# Nanobody variants against the PpiC domain of PrsA

The starting design is a 114-residue nanobody set against the PpiC domain of the foldase PrsA from Clostridium kluyveri, which it meets mainly through CDR1 and CDR3.

Target sequence: PNKMHLAHILVKTEDEAKKVKKRLDDGEDFAKVAKEVSQDTASKDNGGDLGTVNYDNSGYDADFMAGALALKEGAISAPVKSSFGYHIIKCIK

Starting design: QVQLVESGGGLVQVGGSLRLSCVVSGSDIDTYYMGWYRQAPGKRREMVADIDMDGNTIYAGSVKGRFTISRDNAKKTSYLQMNNVKPEDTGVYYCRLEGVRTYWGQGTQVTVSS

Backbone model:
């Protein structure tokens, strides 16, 4: 079965997500930005780290996973909308 | 690390009442859905009740009018009040915290005896 190691940063608006993406593209550390701004209190203090995710796993939001599955190792997504807000997703592996 | 701990399970007579609690550590719950699921031996885990971040609730048809889900965000706790229990309510009851990732508790056994 295929697996990914994912992290994410959750914010309320698309504009906030675009600013996060720009900070990351400018070289800021993903884990630091996640701890600073993420609205997902379950993961923010651990750098947004979600651990290993099996991508046939029904335990994750479908819109989130659709955005995550498009990523190659090391990539950081454009803003991905879900019912929880906007995500910036990193495929760590 | 997020953990969900259920309590309040046990033996209850048909027609009786039981209150289950689920305490969350490692996260606030304010912006999460919470729910209760149950699983009887040999059956699939089924939804019992769900409560969104605004307090709106959904119930399985088999428990509607008998069970009530509630939440206390300050205590990081969800409750399931089970009234007028029936033998078919027997099973392991699991707490669910739903955000981008879904978290589950380890479950608490409820046994309805006649």
């Amino acid at each position: 079965p295929n697996k990914m190691h994912l992290a994410h940063i959750l914010v309320k608006t698309e504009d906030e997500a675009k600013k996060v993406k720009k900070r990351l593209d400018d070289g800021e550390d993903f884990a630091k930005v996640a701890k600073e701004v993420s609205q997902d209190t379950a993961s923010k203090d651990n750098g947004g780290d979600l651990g290993t995710v099996n991508y046939d796993n029904s335990g994750y939001d479908a819109d989130f996973m659709a955005g995550a599955l498009a990523l190659k190792e090391g990539a950081i997504s454009a803003p991905v909308k879900s019912s929880f807000g906007y995500h910036i997703i990193k495929c760590i592996k | 690390q997020v953990q969900l701990v259920e309590s309040g399970g046990g033996l209850v007579q048909v027609g009786g009442s039981l209150r289950l609690s689920c305490v969350v550590s490692g996260s606030d719950i304010d912006t999460y859905y919470m729910g209760w699921y149950r699983q009887a031996p040999g059956k699939r885990r089924e939804m019992v009740a769900d409560i969104d971040m605004d307090g709106n609730t959904i119930y399985a048809g088999s428990v509607k009018g008998r069970f009530t889900i509630s939440r206390d965000n300050a205590k990081k706790t969800s409750y399931l009040q089970m009234n007028n229990v029936k033998p078919e309510d027997t099973g392991v009851y699991y707490c669910r915290l739903e955000g981008v990732r879904t978290y589950w508790g380890q479950g608490t056994q409820v046994t309805v005896s006649s």

Numbering is sequential along each chain, not by an antibody scheme. All structures and binding changes are computed predictions, not measurements.

The binder's S27, D28 and Y32 in CDR1 hydrogen-bond to the target's D40–A42 loop, while its V2 and Y103 lean on A42 and its Y33 on F84. In CDR3, V100 nestles among target H8, F64 and H87, R101 reaches target L50 and Y60, and the main chain pairs with target G59 and D61.

Replacements are always in the binder. Each variant is compared with the parent, the best design up to that point.

## 1. Y103I

With Y103I, the modelled interface deteriorates. The tyrosine rests against target A42, whereas the isoleucine variant cannot be placed reliably. A shorter, branched side chain may be a poor substitute for the flat ring.

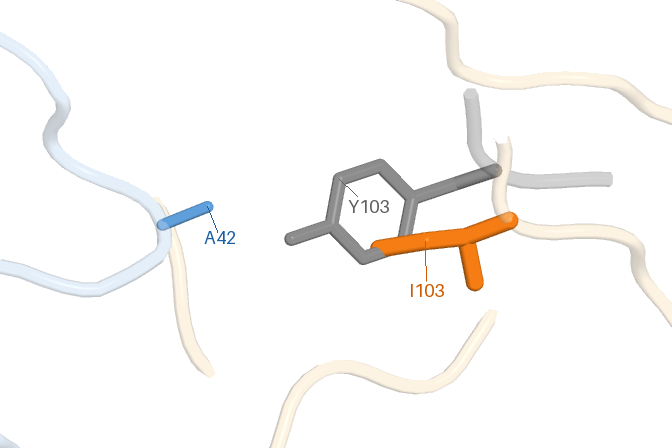
Y103I beside target A42, with the old side chain in gray, the new one in orange and target residues in blue. Only one of the repeated predictions is pictured each time, with dashes for its possible hydrogen bonds; the text goes by what most predictions agree on, which may be fewer bonds.

## 2. T31R and R101L

Together, T31R and R101L are expected to reduce affinity, and the binding position becomes uncertain. T31 only grazes target Q39 and F84, but R101 hydrogen-bonds to the backbone of target L50, which a leucine side chain cannot do. That is a plausible cause, though the replacements are not separated.

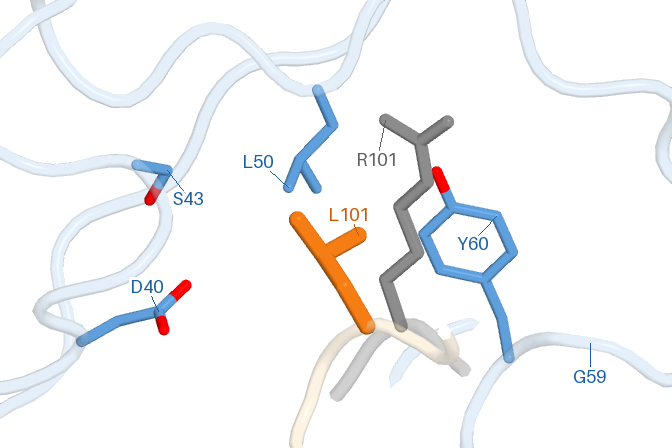
R101L, laid onto the parent's pose, with target D40, L50, G59 and Y60.

## 3. Y32F and G99S

Combining Y32F with G99S makes the modelled interaction weaker, with no dependable pose. Phenylalanine lacks the hydroxyl that Y32 offers to target D40–A42, and serine adds bulk where G99 skims target F84. Either could be responsible.

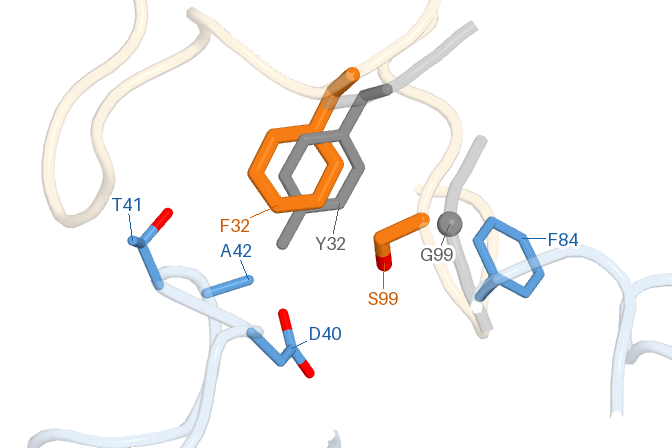
Y32F and G99S with target D40, T41, A42 and F84.

## 4. G99S

G99S alone also weakens the modelled interaction and leaves the pose unsettled, so the previous result need not stem from Y32F. Since G99 makes so little contact, its value may lie in its small size or the backbone angles it allows.

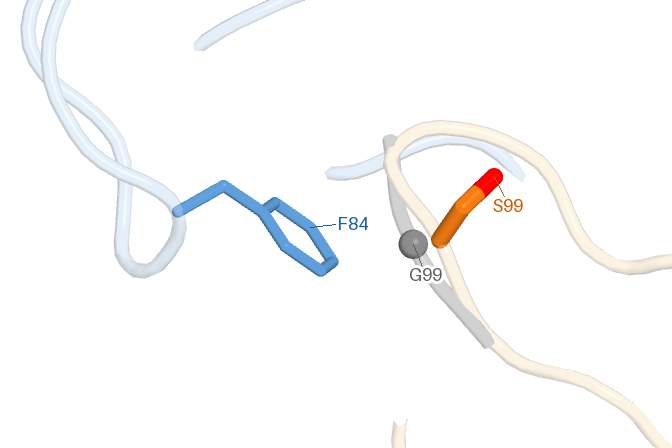
G99S near target F84.

## 5. G26Y

G26Y is expected to reduce affinity. The glycine brushes target T41 and A42, and with tyrosine no convincing complex emerges. A ring may crowd this edge or reshape CDR1.

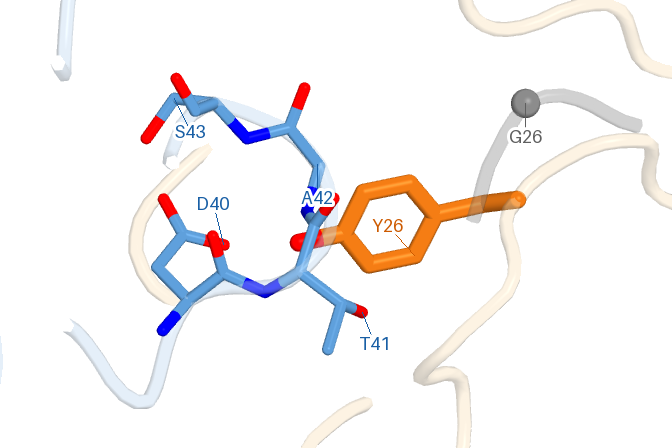
G26Y, laid onto the parent's pose, beside target D40–S43.

## 6. R101P

The replacement R101P causes the modelled interface to deteriorate, and the placement becomes unreliable. Proline carries no charge and cannot supply arginine's hydrogen bond to target L50. It may also distort the neighbouring main-chain pairing.

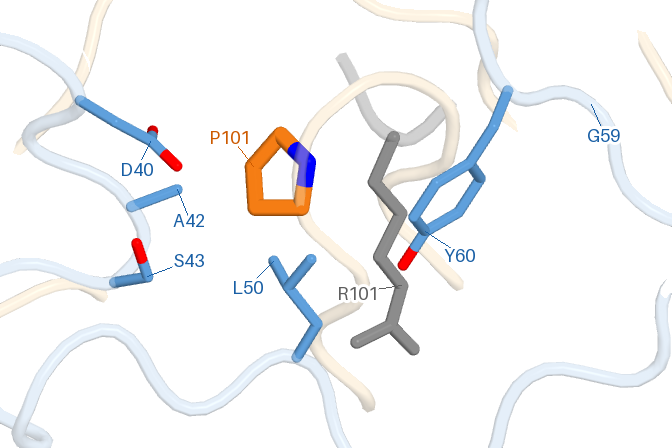
R101P with target L50, G59 and Y60.

## 7. V100G

Under V100G, the modelled interaction gets weaker and no clear pose remains. Valine fills the space among target H8, F64 and H87. Glycine presumably leaves it empty and loosens the backbone that bonds to target D61.

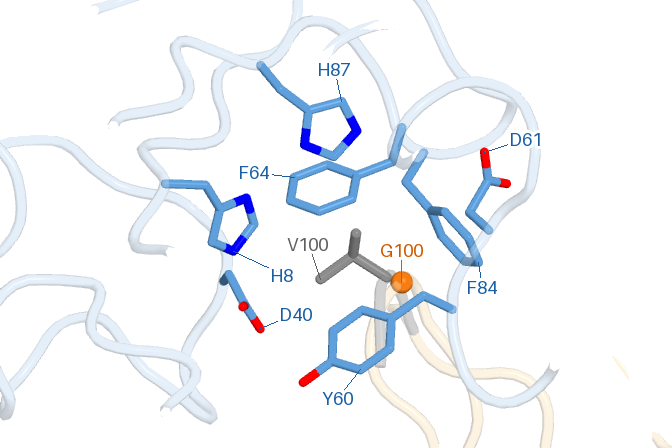
V100G, laid onto the parent's pose, with target H8, D61, F64 and H87.

## 8. R101K

R101K is expected to enhance affinity, and this variant becomes the parent. Like arginine, lysine hydrogen-bonds to the backbone of target L50 and lies against Y60. The contacts do not explain the gain, though a slimmer positive group may fit more easily.

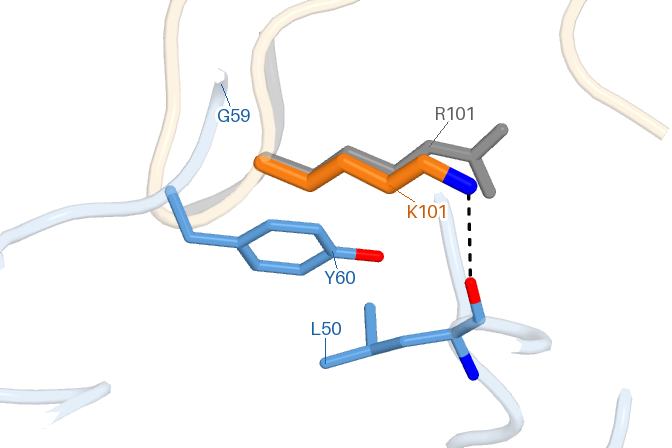
R101K with target L50, G59 and Y60.

## 9. E98R

With E98R, the modelled interface improves, and the replacement joins R101K in the parent. Both side chains make only glancing contact with target F84. The charge reversal might suit a site that includes the acidic D40 and D61, but no new bond supports this.

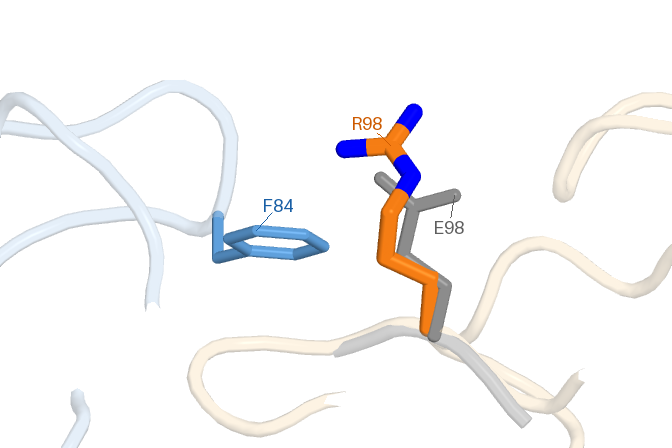
E98R near target F84.

## 10. G26V

G26V makes the modelled interaction much weaker. As with tyrosine, glycine's light contact with target T41 and A42 gives way to an uncertain pose. Even a modest side chain seems unwelcome, perhaps because CDR1 needs glycine's flexibility.

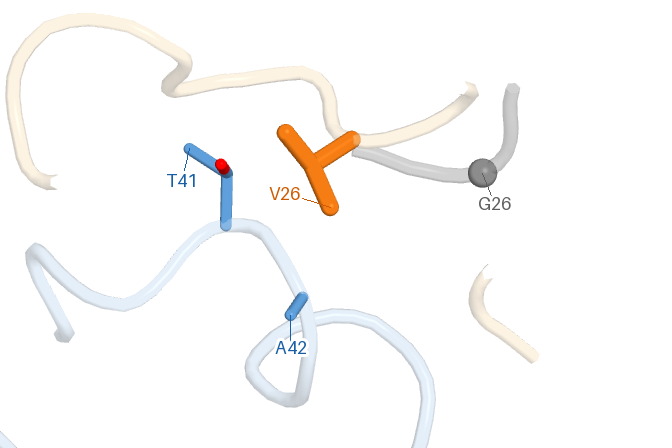
G26V, laid onto the parent's pose, beside target T41 and A42.

## 11. G26V and Y33H

Pairing G26V with Y33H is expected to reduce affinity sharply, again without a reliable pose. Histidine offers a smaller, more polar ring where Y33 meets target F84. G26V alone already brings a large predicted loss, so the effect of Y33H is unknown.

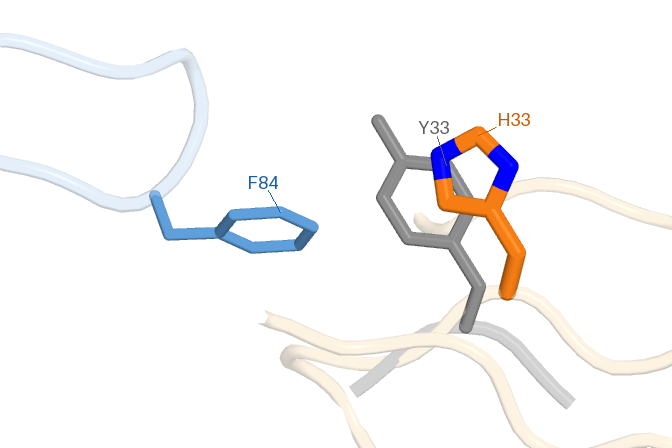
Y33H beside target F84.

## 12. Y103T

With Y103T, the modelled interaction weakens. Threonine makes no lasting contact with the target. Elsewhere, binder Y32 loses its packing against A42, and binder V100 and K101 lose their contacts with L50. The ring on A42 therefore seems to help seat both loops.

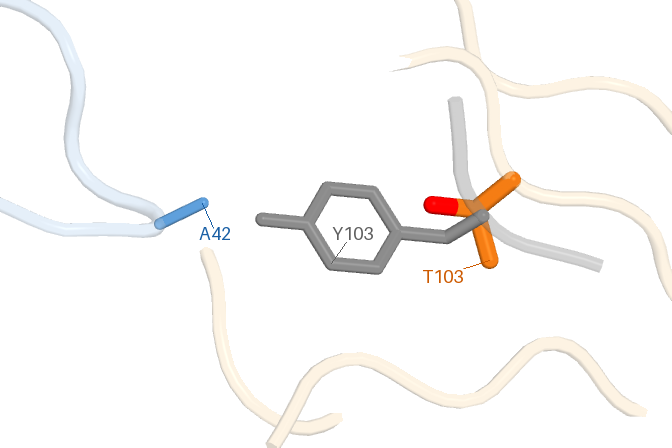
Y103T near target A42.

## 13. D28R and Y103H

When D28R accompanies Y103H, the modelled interface deteriorates. R28 keeps the backbone hydrogen bond and packing with target T41, but H103 hardly reaches A42. The same Y32, V100 and K101 contacts disappear as with Y103T, which points toward position 103 without clearing D28R.

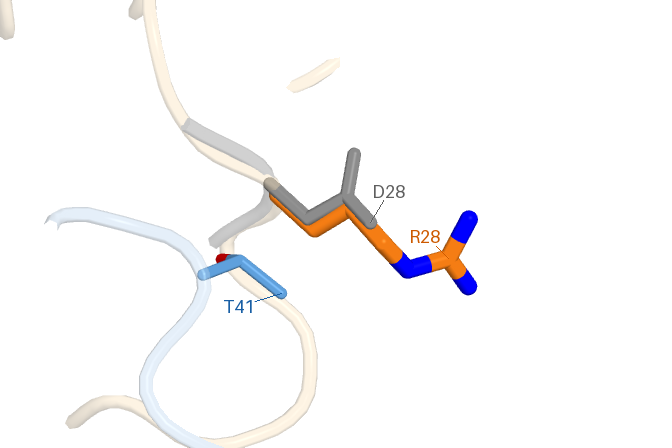
D28R beside target T41.

## 14. T31N and I58K

T31N and I58K together make the modelled interaction stronger, and both are carried forward. N31 grazes target Q39 and F84 as threonine does, while position 58 in CDR2 stays out of regular contact. Binder D28 gains a further hydrogen bond to target T41, suggesting a small adjustment of CDR1. Neither replacement can be credited individually.

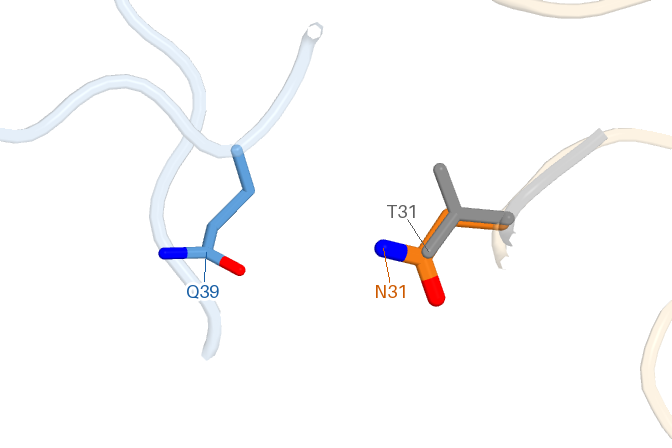
T31N near target Q39.

## 15. S27K

S27K is expected to reduce affinity greatly, and the pose becomes doubtful. Serine hydrogen-bonds to target T41 and the A42 backbone while sitting close against A42. Lysine is probably too long to reproduce this arrangement.

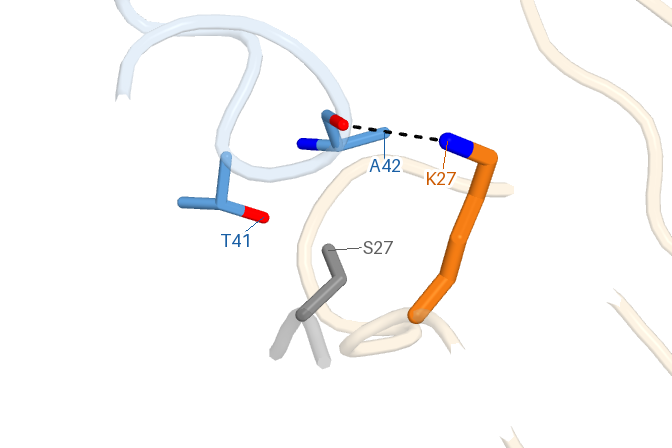
S27K with target T41 and A42.

## 16. Y32W

With Y32W, the modelled interface deteriorates markedly. Tryptophan lies against target D40 and F84 but loses tyrosine's hydrogen bonds to D40–A42. Binder V100 and K101 also lose their contacts with L50, and Y103 its packing against A42. The larger ring appears to unseat the binder.

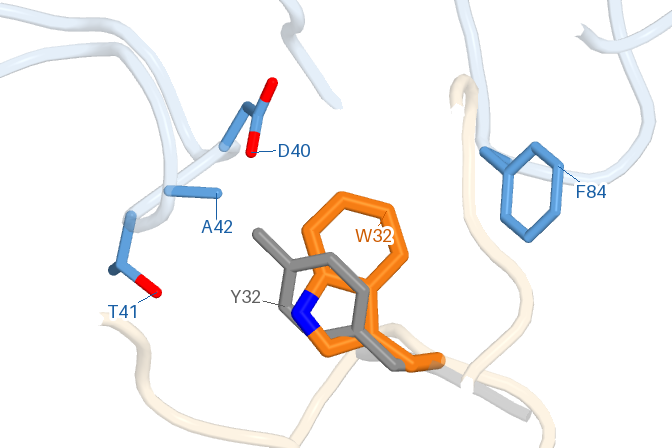
Y32W with target D40, T41, A42 and F84.

## 17. K101Q

K101Q leaves the modelled interaction far weaker. Yet glutamine keeps lysine's contacts, adds packing against target L50 and hydrogen-bonds to Y60, while binder T102 gains a bond to the target G59 backbone. Contacts thus do not explain the loss. Positive charge may be what matters, since leucine and proline lack it too.

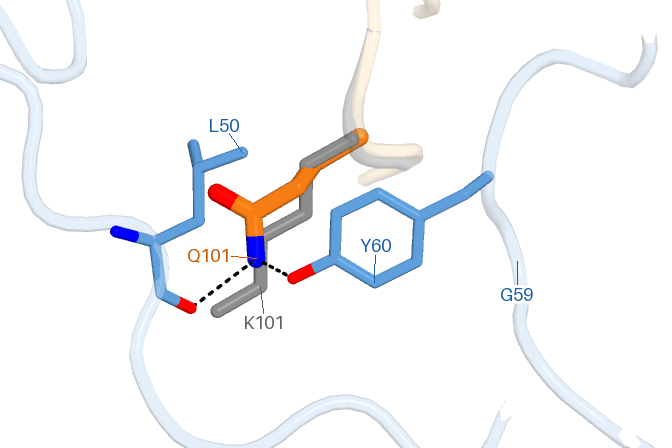
K101Q with target L50, G59 and Y60.

## 18. G99Y

For G99Y, the expectation is a large reduction in affinity. Glycine skims target D61 and F84, whereas the tyrosine variant finds no settled position. Taken with G99S, this suggests that the loop tolerates little beyond glycine here.

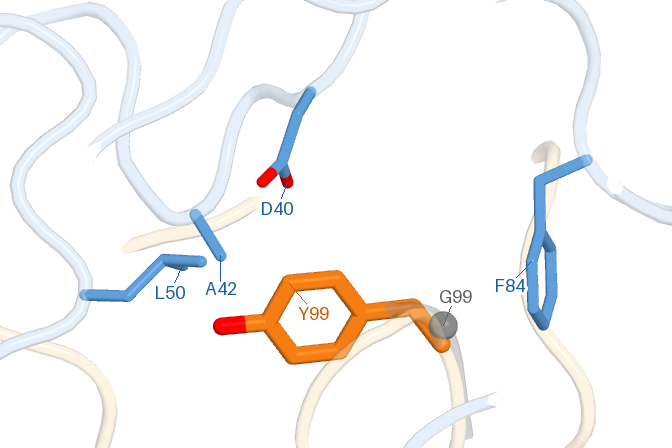
G99Y with target D40, A42, L50 and F84.

## The final design

The best design is variant 14, carrying T31N, I58K, E98R and R101K.

Final sequence: QVQLVESGGGLVQVGGSLRLSCVVSGSDIDNYYMGWYRQAPGKRREMVADIDMDGNTKYAGSVKGRFTISRDNAKKTSYLQMNNVKPEDTGVYYCRLRGVKTYWGQGTQVTVSS

Its modelled interface is much improved over the start, although confidence in that interface is moderate. It keeps the original arrangement, with additions that include binder M53 against target F84 and binder V100 against target L50.

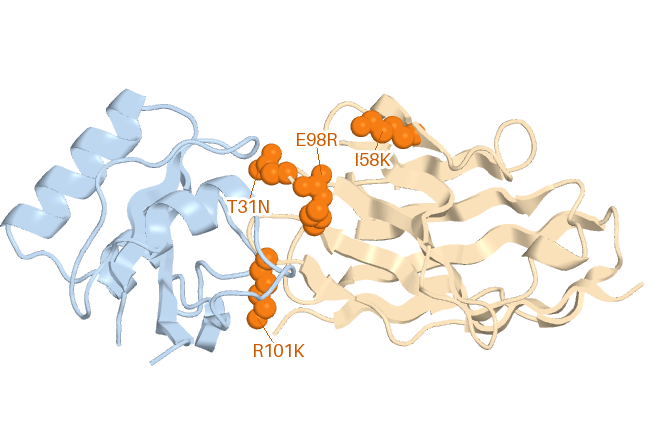
The final complex, with the target in pale blue, the binder in pale orange and the side chains that differ from the start as orange spheres.

## What the target wants from a binder

At the target's D40–A42 loop, the predictions favor a small hydrogen-bonding serine at binder position 27, tyrosine at 32 to bond with the loop, and tyrosine at 103 to cover A42. D28 adds bonds to T41, and Y33 and M53 rest against F84.

In CDR3, they favor a compact hydrophobic valine at 100 among target H8, L50, F64 and H87, with main-chain bonds from positions 100 and 102 to target D61 and G59. Position 101 does best with a positive side chain reaching the L50 backbone, lysine ahead of arginine. At the margins, arginine is preferred to glutamate at 98, and N31 with K58 is favored as a pair.

The predictions argue against replacing the glycines at 26 and 99, a long side chain at 27, tryptophan at 32, smaller residues at 100 or 103, and an uncharged residue at 101, even one that makes more contacts.